The target was the spike base protein of the RCAP_Rcc01079 family from Bradyrhizobium, possibly just one domain of it: MAPRPGAALRGDTTGIRSAAAVDISSTDATLTNITRGLYVGVSGNVVVQFSDDADSATVTLKNLVAGVWHPIQVQKIIKSGTTATDIVAGY

The starting design was an 82-residue minibinder: SRKRLARMAKRMYNDEAVKKHLGYLGGIVAEHKKNPKEKLSRSQLRYYRDNAELLELAAKDPKDKAKAREYREYVEALLAAQ

Folding the sequences together gives this model.
């Protein structure tokens, strides 16, 4: 059955088929695809650019809880301001 | 449909994940209540609302469902005020 328009489930983690470590050690991470979810190993802030936002818009997700997948669709993770570590993007 | 969304939500979250997410959202709501003037972006609020909706559907414990609903309604009110 086709997904419903306008009611698409954001960050459907049951559909995550691959994962990649996010490297922001030197620069922002421009992700190759829009994520289905984010995971952090150590809790902290994560500065993101949501897929629906303008290219320059960023949002700080404060104190993202560790050890679980968050259903977040983002296209970029910003080095400056991000304090969480062991960040993994799910697709 | 809501039934299909509920089945998806239950596949996504086990009870441990539900409790961790509820703790997280609960903290966000509590902090916002302390500083109601804080502006959260529309995209951030949509994420919180969508996550709370999934938790409401996935939670097995009625108390956890009630908390998820409380958080979803709080965030929906913030979205409506923008």
């Amino acid at each position: 059955m086709a997904p419903r328009p306008g009611a698409a489930l954001r960050g459907d983690t049951t559909g995550i088929r691959s994962a990649a470590a996010v490297d922001i050690s030197s620069t922002d991470a421009t992700l190759t695809n829009i994520t289905r979810g984010l995971y952090v190993g150590v809790s902290g802030n994560v500065v993101v650019q949501f897929s629906d936002d303008a290219d320059s818009a960023t949002v700080t997700l404060k104190n993202l809880v560790a050890g679980v997948w968050h259903p977040i669709q983002v296209q970029k993770i910003i080095k400056s301001g991000t304090t969480a570590t062991d960040i993994v993007a799910g697709y | 449909s809501r039934k299909r969304l509920a089945r998806m939500a239950k596949r996504m979250y086990n009870d441990e994940a539900v409790k961790k997410h509820l703790g997280y959202l609960g903290g966000i709501v509590a902090e916002h209540k302390k500083n109601p003037k804080e502006k959260l972006s529309r995209s951030q609020l949509r994420y919180y609302r969508d996550n709370a909706e999934l938790l409401e559907l996935a939670a097995k414990d009625p108390k956890d469902k009630a908390k998820a609903r409380e958080y979803r309604e709080y965030v929906e009110a913030l979205l409506a005020a923008q």

The site was mostly loops, including the target's Phe50 and the stretch from Lys62 to Gln73, alongside strand residues Val59 to Leu61. The binder met it with three helices. Nothing here was measured: all structures and effects on binding came from a computational model.

## Candidate 1: positions 13, 44 and 51

Tyr13Phe, Gln44Leu and Asn51Phe were made together. The binder's Tyr13, in a loop, grazed the target's Trp69 and Pro71. On helix 3, Gln44 lay against target Val59 and Leu61 and hydrogen-bonded to the Thr60 backbone, while Asn51 rested on Pro71.

The predicted effect was strongly negative, and no reliable binding pose emerged. Leucine cannot make glutamine's side-chain hydrogen bond, but any of the three mutations could have been responsible.

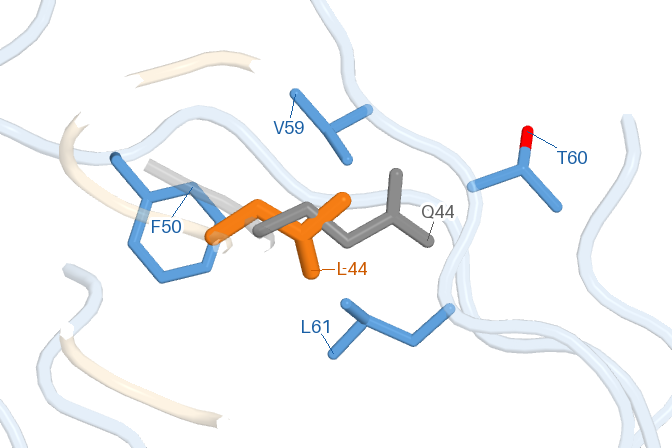
Gln44Leu near target Phe50, Val59, Thr60 and Leu61, with the old side chain in gray, the new one in orange and target residues in blue. Throughout, dashed lines are the polar contacts of just the one model drawn; only those that persist from model to model count as bonds in the text.

## Candidate 2: position 48

Tyr48Asn replaced a helix 3 ring that only brushed the target's Leu61. It was heavily disfavored by the calculation, which could not place the binder with confidence. So light a contact did not explain this; the ring may have supported the binder's own fold.

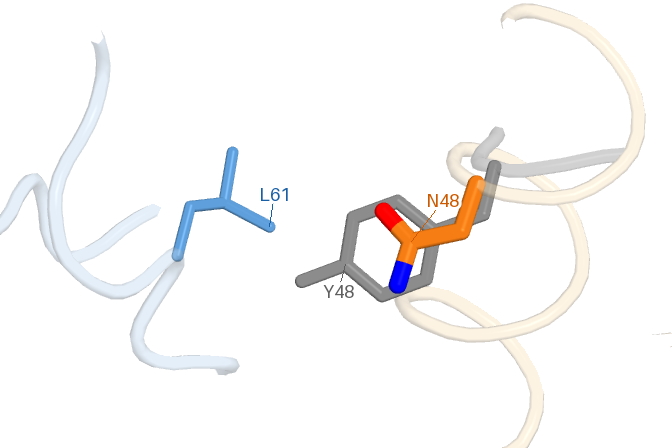
Tyr48Asn beside target Leu61.

## Candidate 3: positions 2, 4 and 51

Arg2Glu and Arg4Trp changed helix 1 residues with no stable target contact, and Asn51Val changed the residue resting on the target's Pro71. The combination came out behind in the prediction.

The binder shifted. Its Trp4 grazed target Thr14, while Glu2 and Val51 made no lasting contact. Binder Tyr24 gained a contact with target Lys62, and Tyr47 with Leu61, but Lys20 and His21 left target Val68. The losses perhaps outweighed the gains, though no single mutation could be blamed.

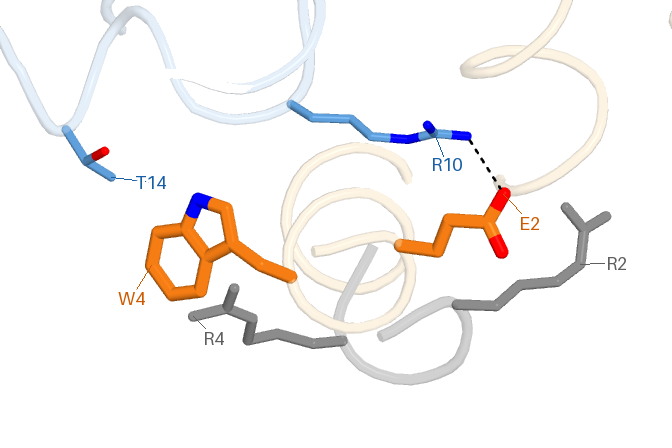
Arg4Trp and Arg2Glu with target Arg10 and Thr14, the old binder superimposed on the new pose.

## Candidate 4: positions 4, 21 and 50

Arg4Val came with His21Thr and Asp50Phe. The binder's Arg4 had no steady partner, and its Asp50 lay against target Arg10. His21, on helix 2, touched target Val68 and His70 and hydrogen-bonded to the Trp69 backbone.

These mutations were expected to hurt badly, and the pose became uncertain. Removing an acid beside the target's arginine may have contributed, but the three effects could not be separated.

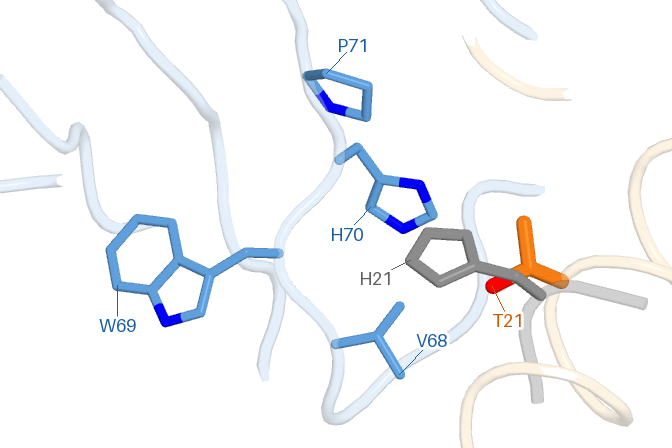
His21Thr near target Val68, Trp69, His70 and Pro71.

## Candidate 5: position 54

Leu54Glu put an acid on helix 3, where leucine had only skimmed the target's Arg10 and Pro71. It was expected to enhance affinity, and this became the best design so far.

Glu54 formed a salt bridge with target Arg10, the likely source of the gain, since leucine had offered that positive charge no partner. The binder's Leu5 and Asp50 also gained contacts with Arg10, and Met12 reached target Pro71 as Asn51 eased away from it.

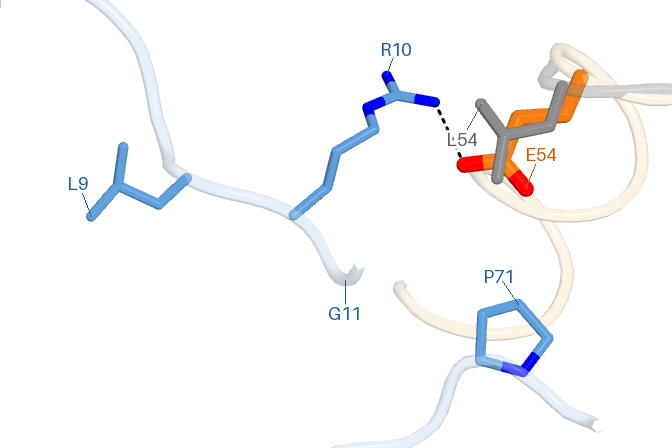
Leu54Glu with target Leu9, Arg10, Gly11 and Pro71.

## Candidate 6: positions 44, 47 and 53

Gln44Met, Tyr47Leu and Glu53Arg all fell on helix 3. Gln44 had covered the target's Val59 and Leu61, and Glu53 had formed a salt bridge with target Arg10. Tyr47 had nestled against target Phe50, Pro71 and Ile72, hydrogen-bonding to His70.

The candidate came out far behind in the prediction, without a dependable pose. Losing the tyrosine ring and placing a positive charge near Arg10 were both plausible causes.

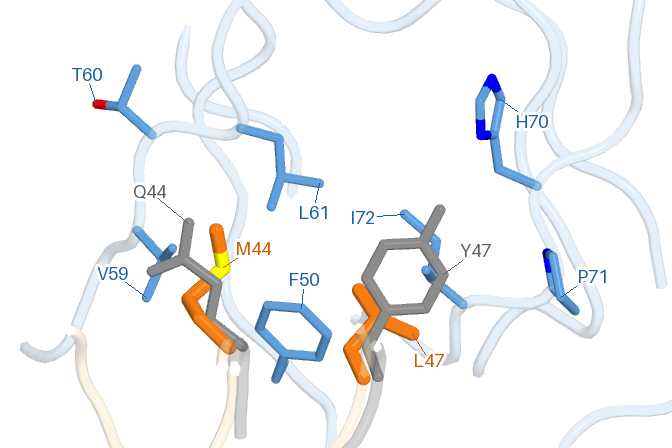
Tyr47Leu and Gln44Met, superimposed on the earlier pose, with target Phe50, Val59 to Leu61 and His70 to Ile72.

## Candidate 7: position 54

Glu54Asp shortened the acid paired with the target's Arg10 by one carbon. The calculation favored it, and Asp54 was carried forward.

The salt bridge remained, so the contacts did not explain the improvement. A shorter side chain may have given up less freedom of movement in forming the same pair.

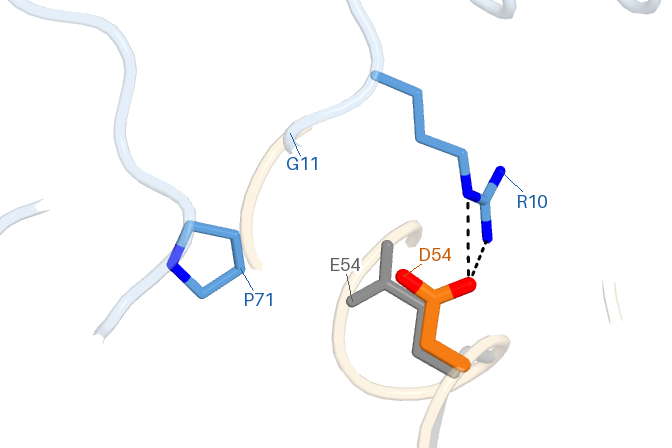
Glu54Asp with target Arg10, Gly11 and Pro71.

## Candidate 8: position 47

Tyr47His altered only the ring that sat against the target's Phe50, Pro71 and Ile72 and hydrogen-bonded to His70. It was expected to reduce affinity sharply, and no convincing complex was found. Histidine is aromatic too, but shorter and more polar, so it probably could neither cover this hydrophobic patch nor reach as far as the tyrosine hydroxyl.

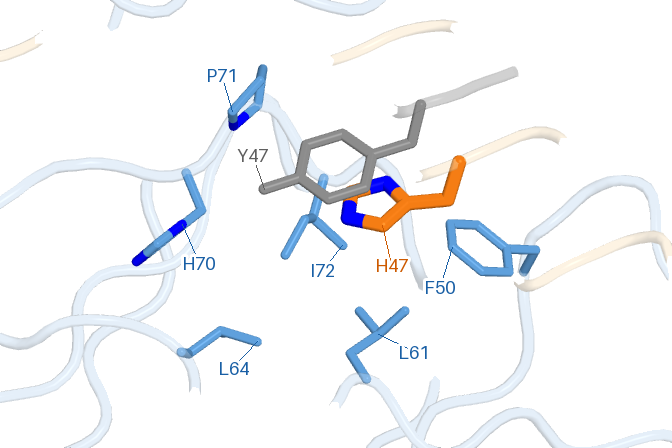
Tyr47His among target Phe50, Leu61, Leu64, His70, Pro71 and Ile72.

## Candidate 9: position 17

Ala17Ile enlarged a helix 2 residue that just reached the target's Val68. The predicted effect was negative.

Ile17 did settle against Val68, so added hydrophobic contact was not enough. Isoleucine branches close to the backbone and suits a helix less well than alanine, which may have cost more than the contact returned.

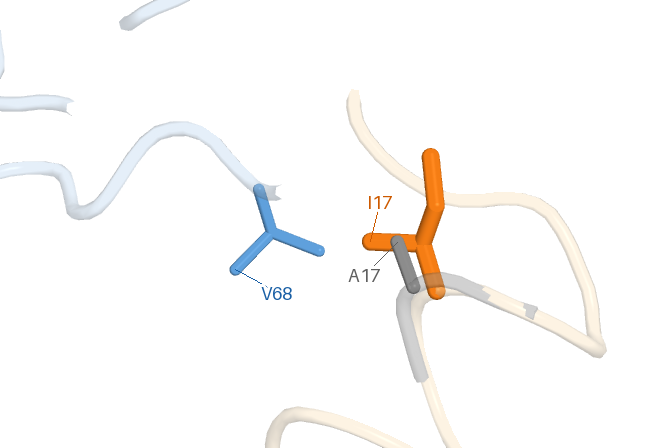
Ala17Ile beside target Val68.

## Candidate 10: position 24

Tyr24Asn removed a helix 2 ring that had spread across the target's Asn63, Leu64, Val65 and His70. The calculation strongly disfavored it and gave no trustworthy pose. A short, polar asparagine presumably could not replace that broad, partly hydrophobic contact.

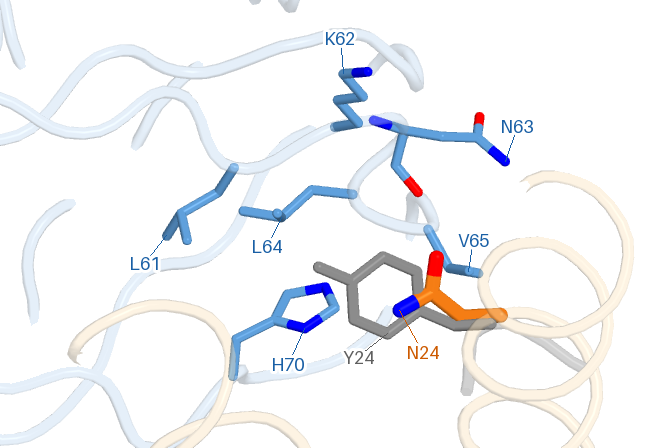
Tyr24Asn with target Leu61 to Val65 and His70.

## Candidate 11: position 43

Ser43Leu changed a helix 3 residue that touched the target's Phe50 and hydrogen-bonded to its Asp53. This was expected to hurt considerably.

Leu43 contacted target Phe50 and Val59 but could not make the hydrogen bond. Despite some new contacts elsewhere, binder Tyr24 lost target His70, Gln44 lost Leu61, and Leu5 lost Arg10. A greasy side chain seemed a poor match beside the target's aspartates.

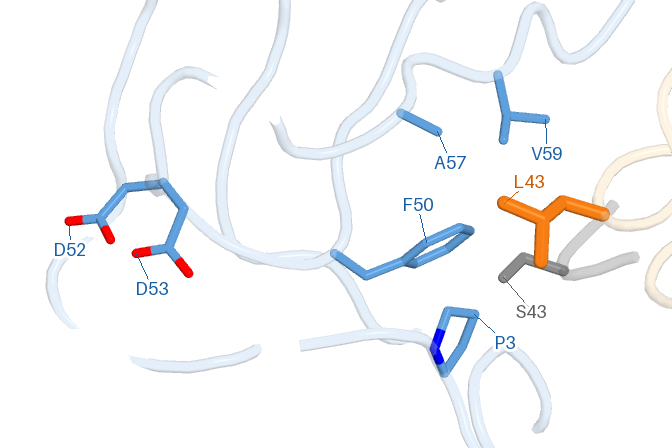
Ser43Leu near target Phe50, Asp52, Asp53 and Val59.

## Candidate 12: positions 2, 43 and 51

Arg2Lys, Ser43Asn and Asn51Leu were combined. The binder's Arg2 had no steady contact, Ser43 met target Phe50 and Asp53, and Asn51 by now only grazed target Pro71. The set came out behind the best design so far in the prediction.

Asn43 kept both of serine's contacts, while neither Lys2 nor Leu51 engaged the target. The loss of a faint touch on Pro71 hardly accounted for the result.

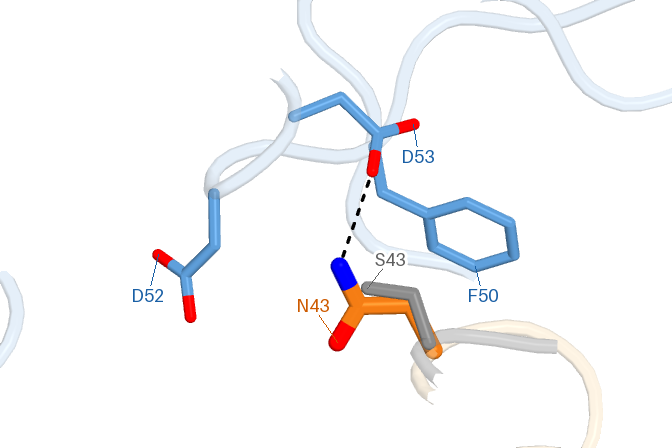
Ser43Asn with target Phe50, Asp52 and Asp53.

## Candidate 13: positions 21, 43 and 51

His21Gly was combined with Ser43Asn and Asn51Leu. His21 had leaned on the target's Val68 and His70 and hydrogen-bonded to the Trp69 backbone; Ser43 and Asn51 had the contacts just described. This candidate came out far ahead in the prediction, and all three mutations were kept.

The binder moved to a new pose, with Gly21 only brushing target Val68. Binder Tyr13 now hydrogen-bonded to the target's Trp69 backbone, and Met12 left target Asp12 for Ile16 and Trp69. Asn43 stayed on target Phe50 but bonded to Asp52, and Leu51 lay against Pro71.

Candidate 12 had shared two of these mutations, which pointed to His21Gly as the important difference. Removing the ring may have made room for the new fit. However, glycine was never tried alone, and that comparison also involved Arg2Lys.

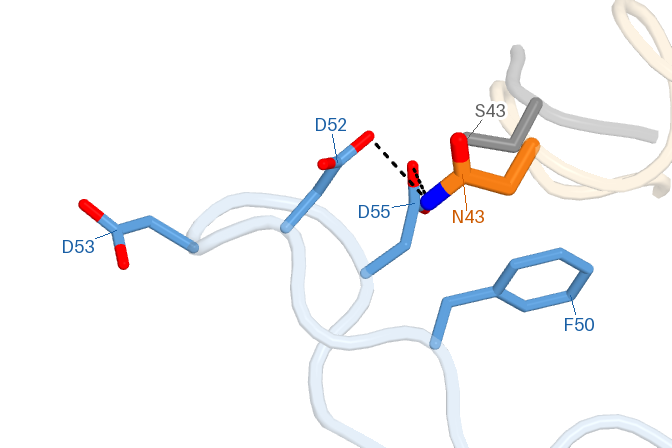
Ser43Asn with target Phe50, Asp52, Asp53 and Asp55.

## Candidate 14: position 47

Tyr47Trp enlarged the ring that now contacted the target's Leu61, His70, Pro71 and Ile72, still hydrogen-bonding to His70. The mutation was expected to reduce affinity.

Trp47 reached further, to target Val48, Gln73 and Val74, and traded the His70 bond for one with Gln73. Meanwhile, binder Tyr24 lost its hydrogen bond to the target's Lys62 backbone, and Asn43 and Arg46 both let go of target Asp52. The bigger ring apparently fitted at its neighbors' expense.

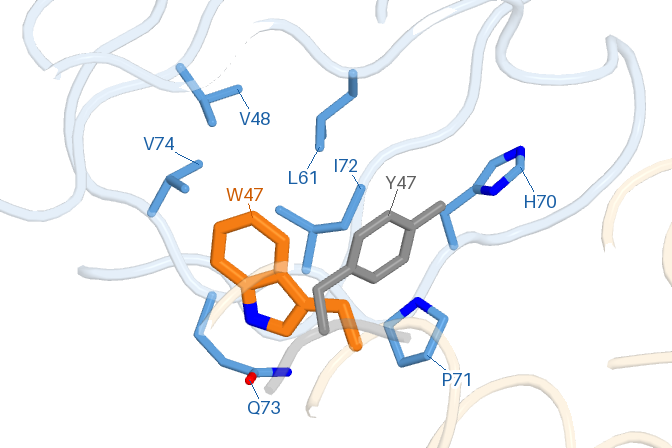
Tyr47Trp among target Val48, Leu61 and His70 to Val74.

## Candidate 15: positions 20, 24 and 53

Lys20Trp, Tyr24Phe and Glu53Gly came together. Lys20 had skimmed the target's Val65, Ala66 and Val68, and Glu53 no longer had a stable partner. Tyr24 had covered target Asn63 to Val65 and His70 while hydrogen-bonding to the Lys62 backbone.

The predicted effect was large and negative, leaving no reliable pose. The missing hydroxyl, crowding by tryptophan or a helix loosened by glycine could each have contributed.

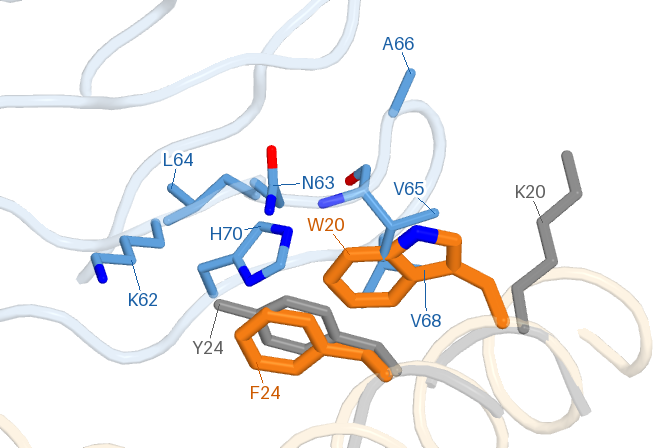
Lys20Trp and Tyr24Phe, superimposed on the earlier pose, with target Lys62 to Ala66, Val68 and His70.

## Candidate 16: position 2

Arg2Tyr changed a helix 1 residue with no regular target contact. The prediction was essentially unchanged, and the mutation was not kept. Tyr2 found no partner either, as might be expected outside the interface, although binder Tyr13 picked up contacts with target Thr13 and Val68.

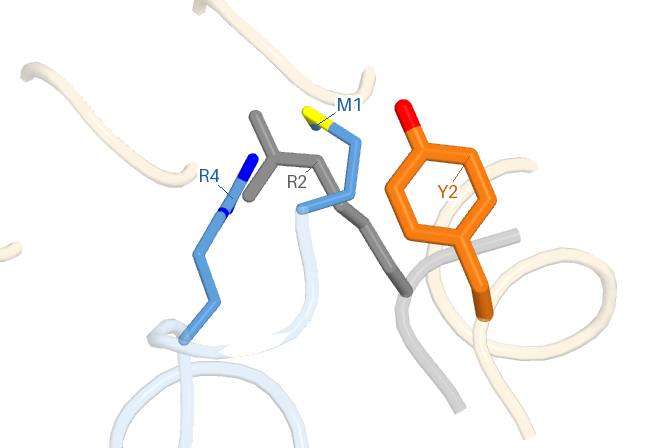
Arg2Tyr with target Met1 and Arg4.

## The final design and what the target wanted

Candidate 13 was the best overall. With His21Gly, Ser43Asn, Asn51Leu and Leu54Asp, it came out far ahead of the starting design in the prediction, and its interface was modelled with confidence.

Its sequence was: SRKRLARMAKRMYNDEAVKKGLGYLGGIVAEHKKNPKEKLSRNQLRYYRDLAEDLELAAKDPKDKAKAREYREYVEALLAAQ

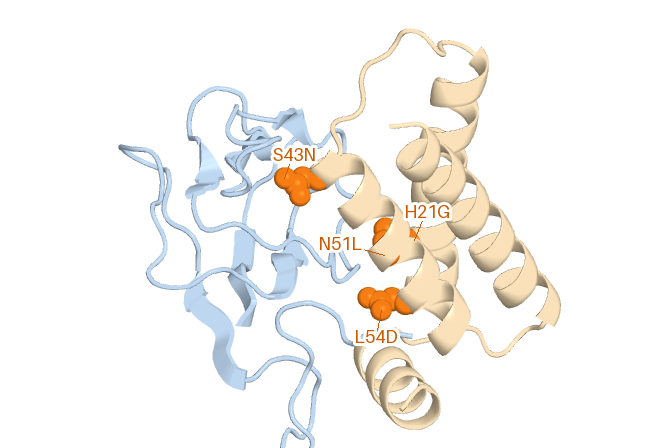
The final complex, with the target in pale blue, the binder in pale orange and side chains that differ from the start as orange spheres.

The predictions favored tyrosines at two binder positions: 24, across the target's Lys62 to Val65, and 47, against Leu61 and His70 to Ile72. Each combined broad contact with a hydrogen bond. Around them, binder Met12 and Tyr13 held target Trp69, Gln44 covered Val59 and Leu61, and Leu51 met Pro71.

At the edges, the favored design matched polar groups. Binder Asn43 and Arg46 engaged target Asp52, Glu38 paired with Lys62, and Arg11 bonded to the Thr13 backbone. An acid at binder position 54 was favored, aspartate most, although its bridge to target Arg10 was not among the final pose's main contacts. Glycine at 21 was favored in combination with Asn43 and Leu51.

The calculations argued against shrinking Tyr24 or Tyr48, replacing Tyr47 with either a smaller or a larger ring, and putting leucine at 43 or isoleucine at 17. Extra hydrophobic bulk alone was not rewarded where it was tried; the predictions preferred side chains that fitted while preserving the polar contacts around them.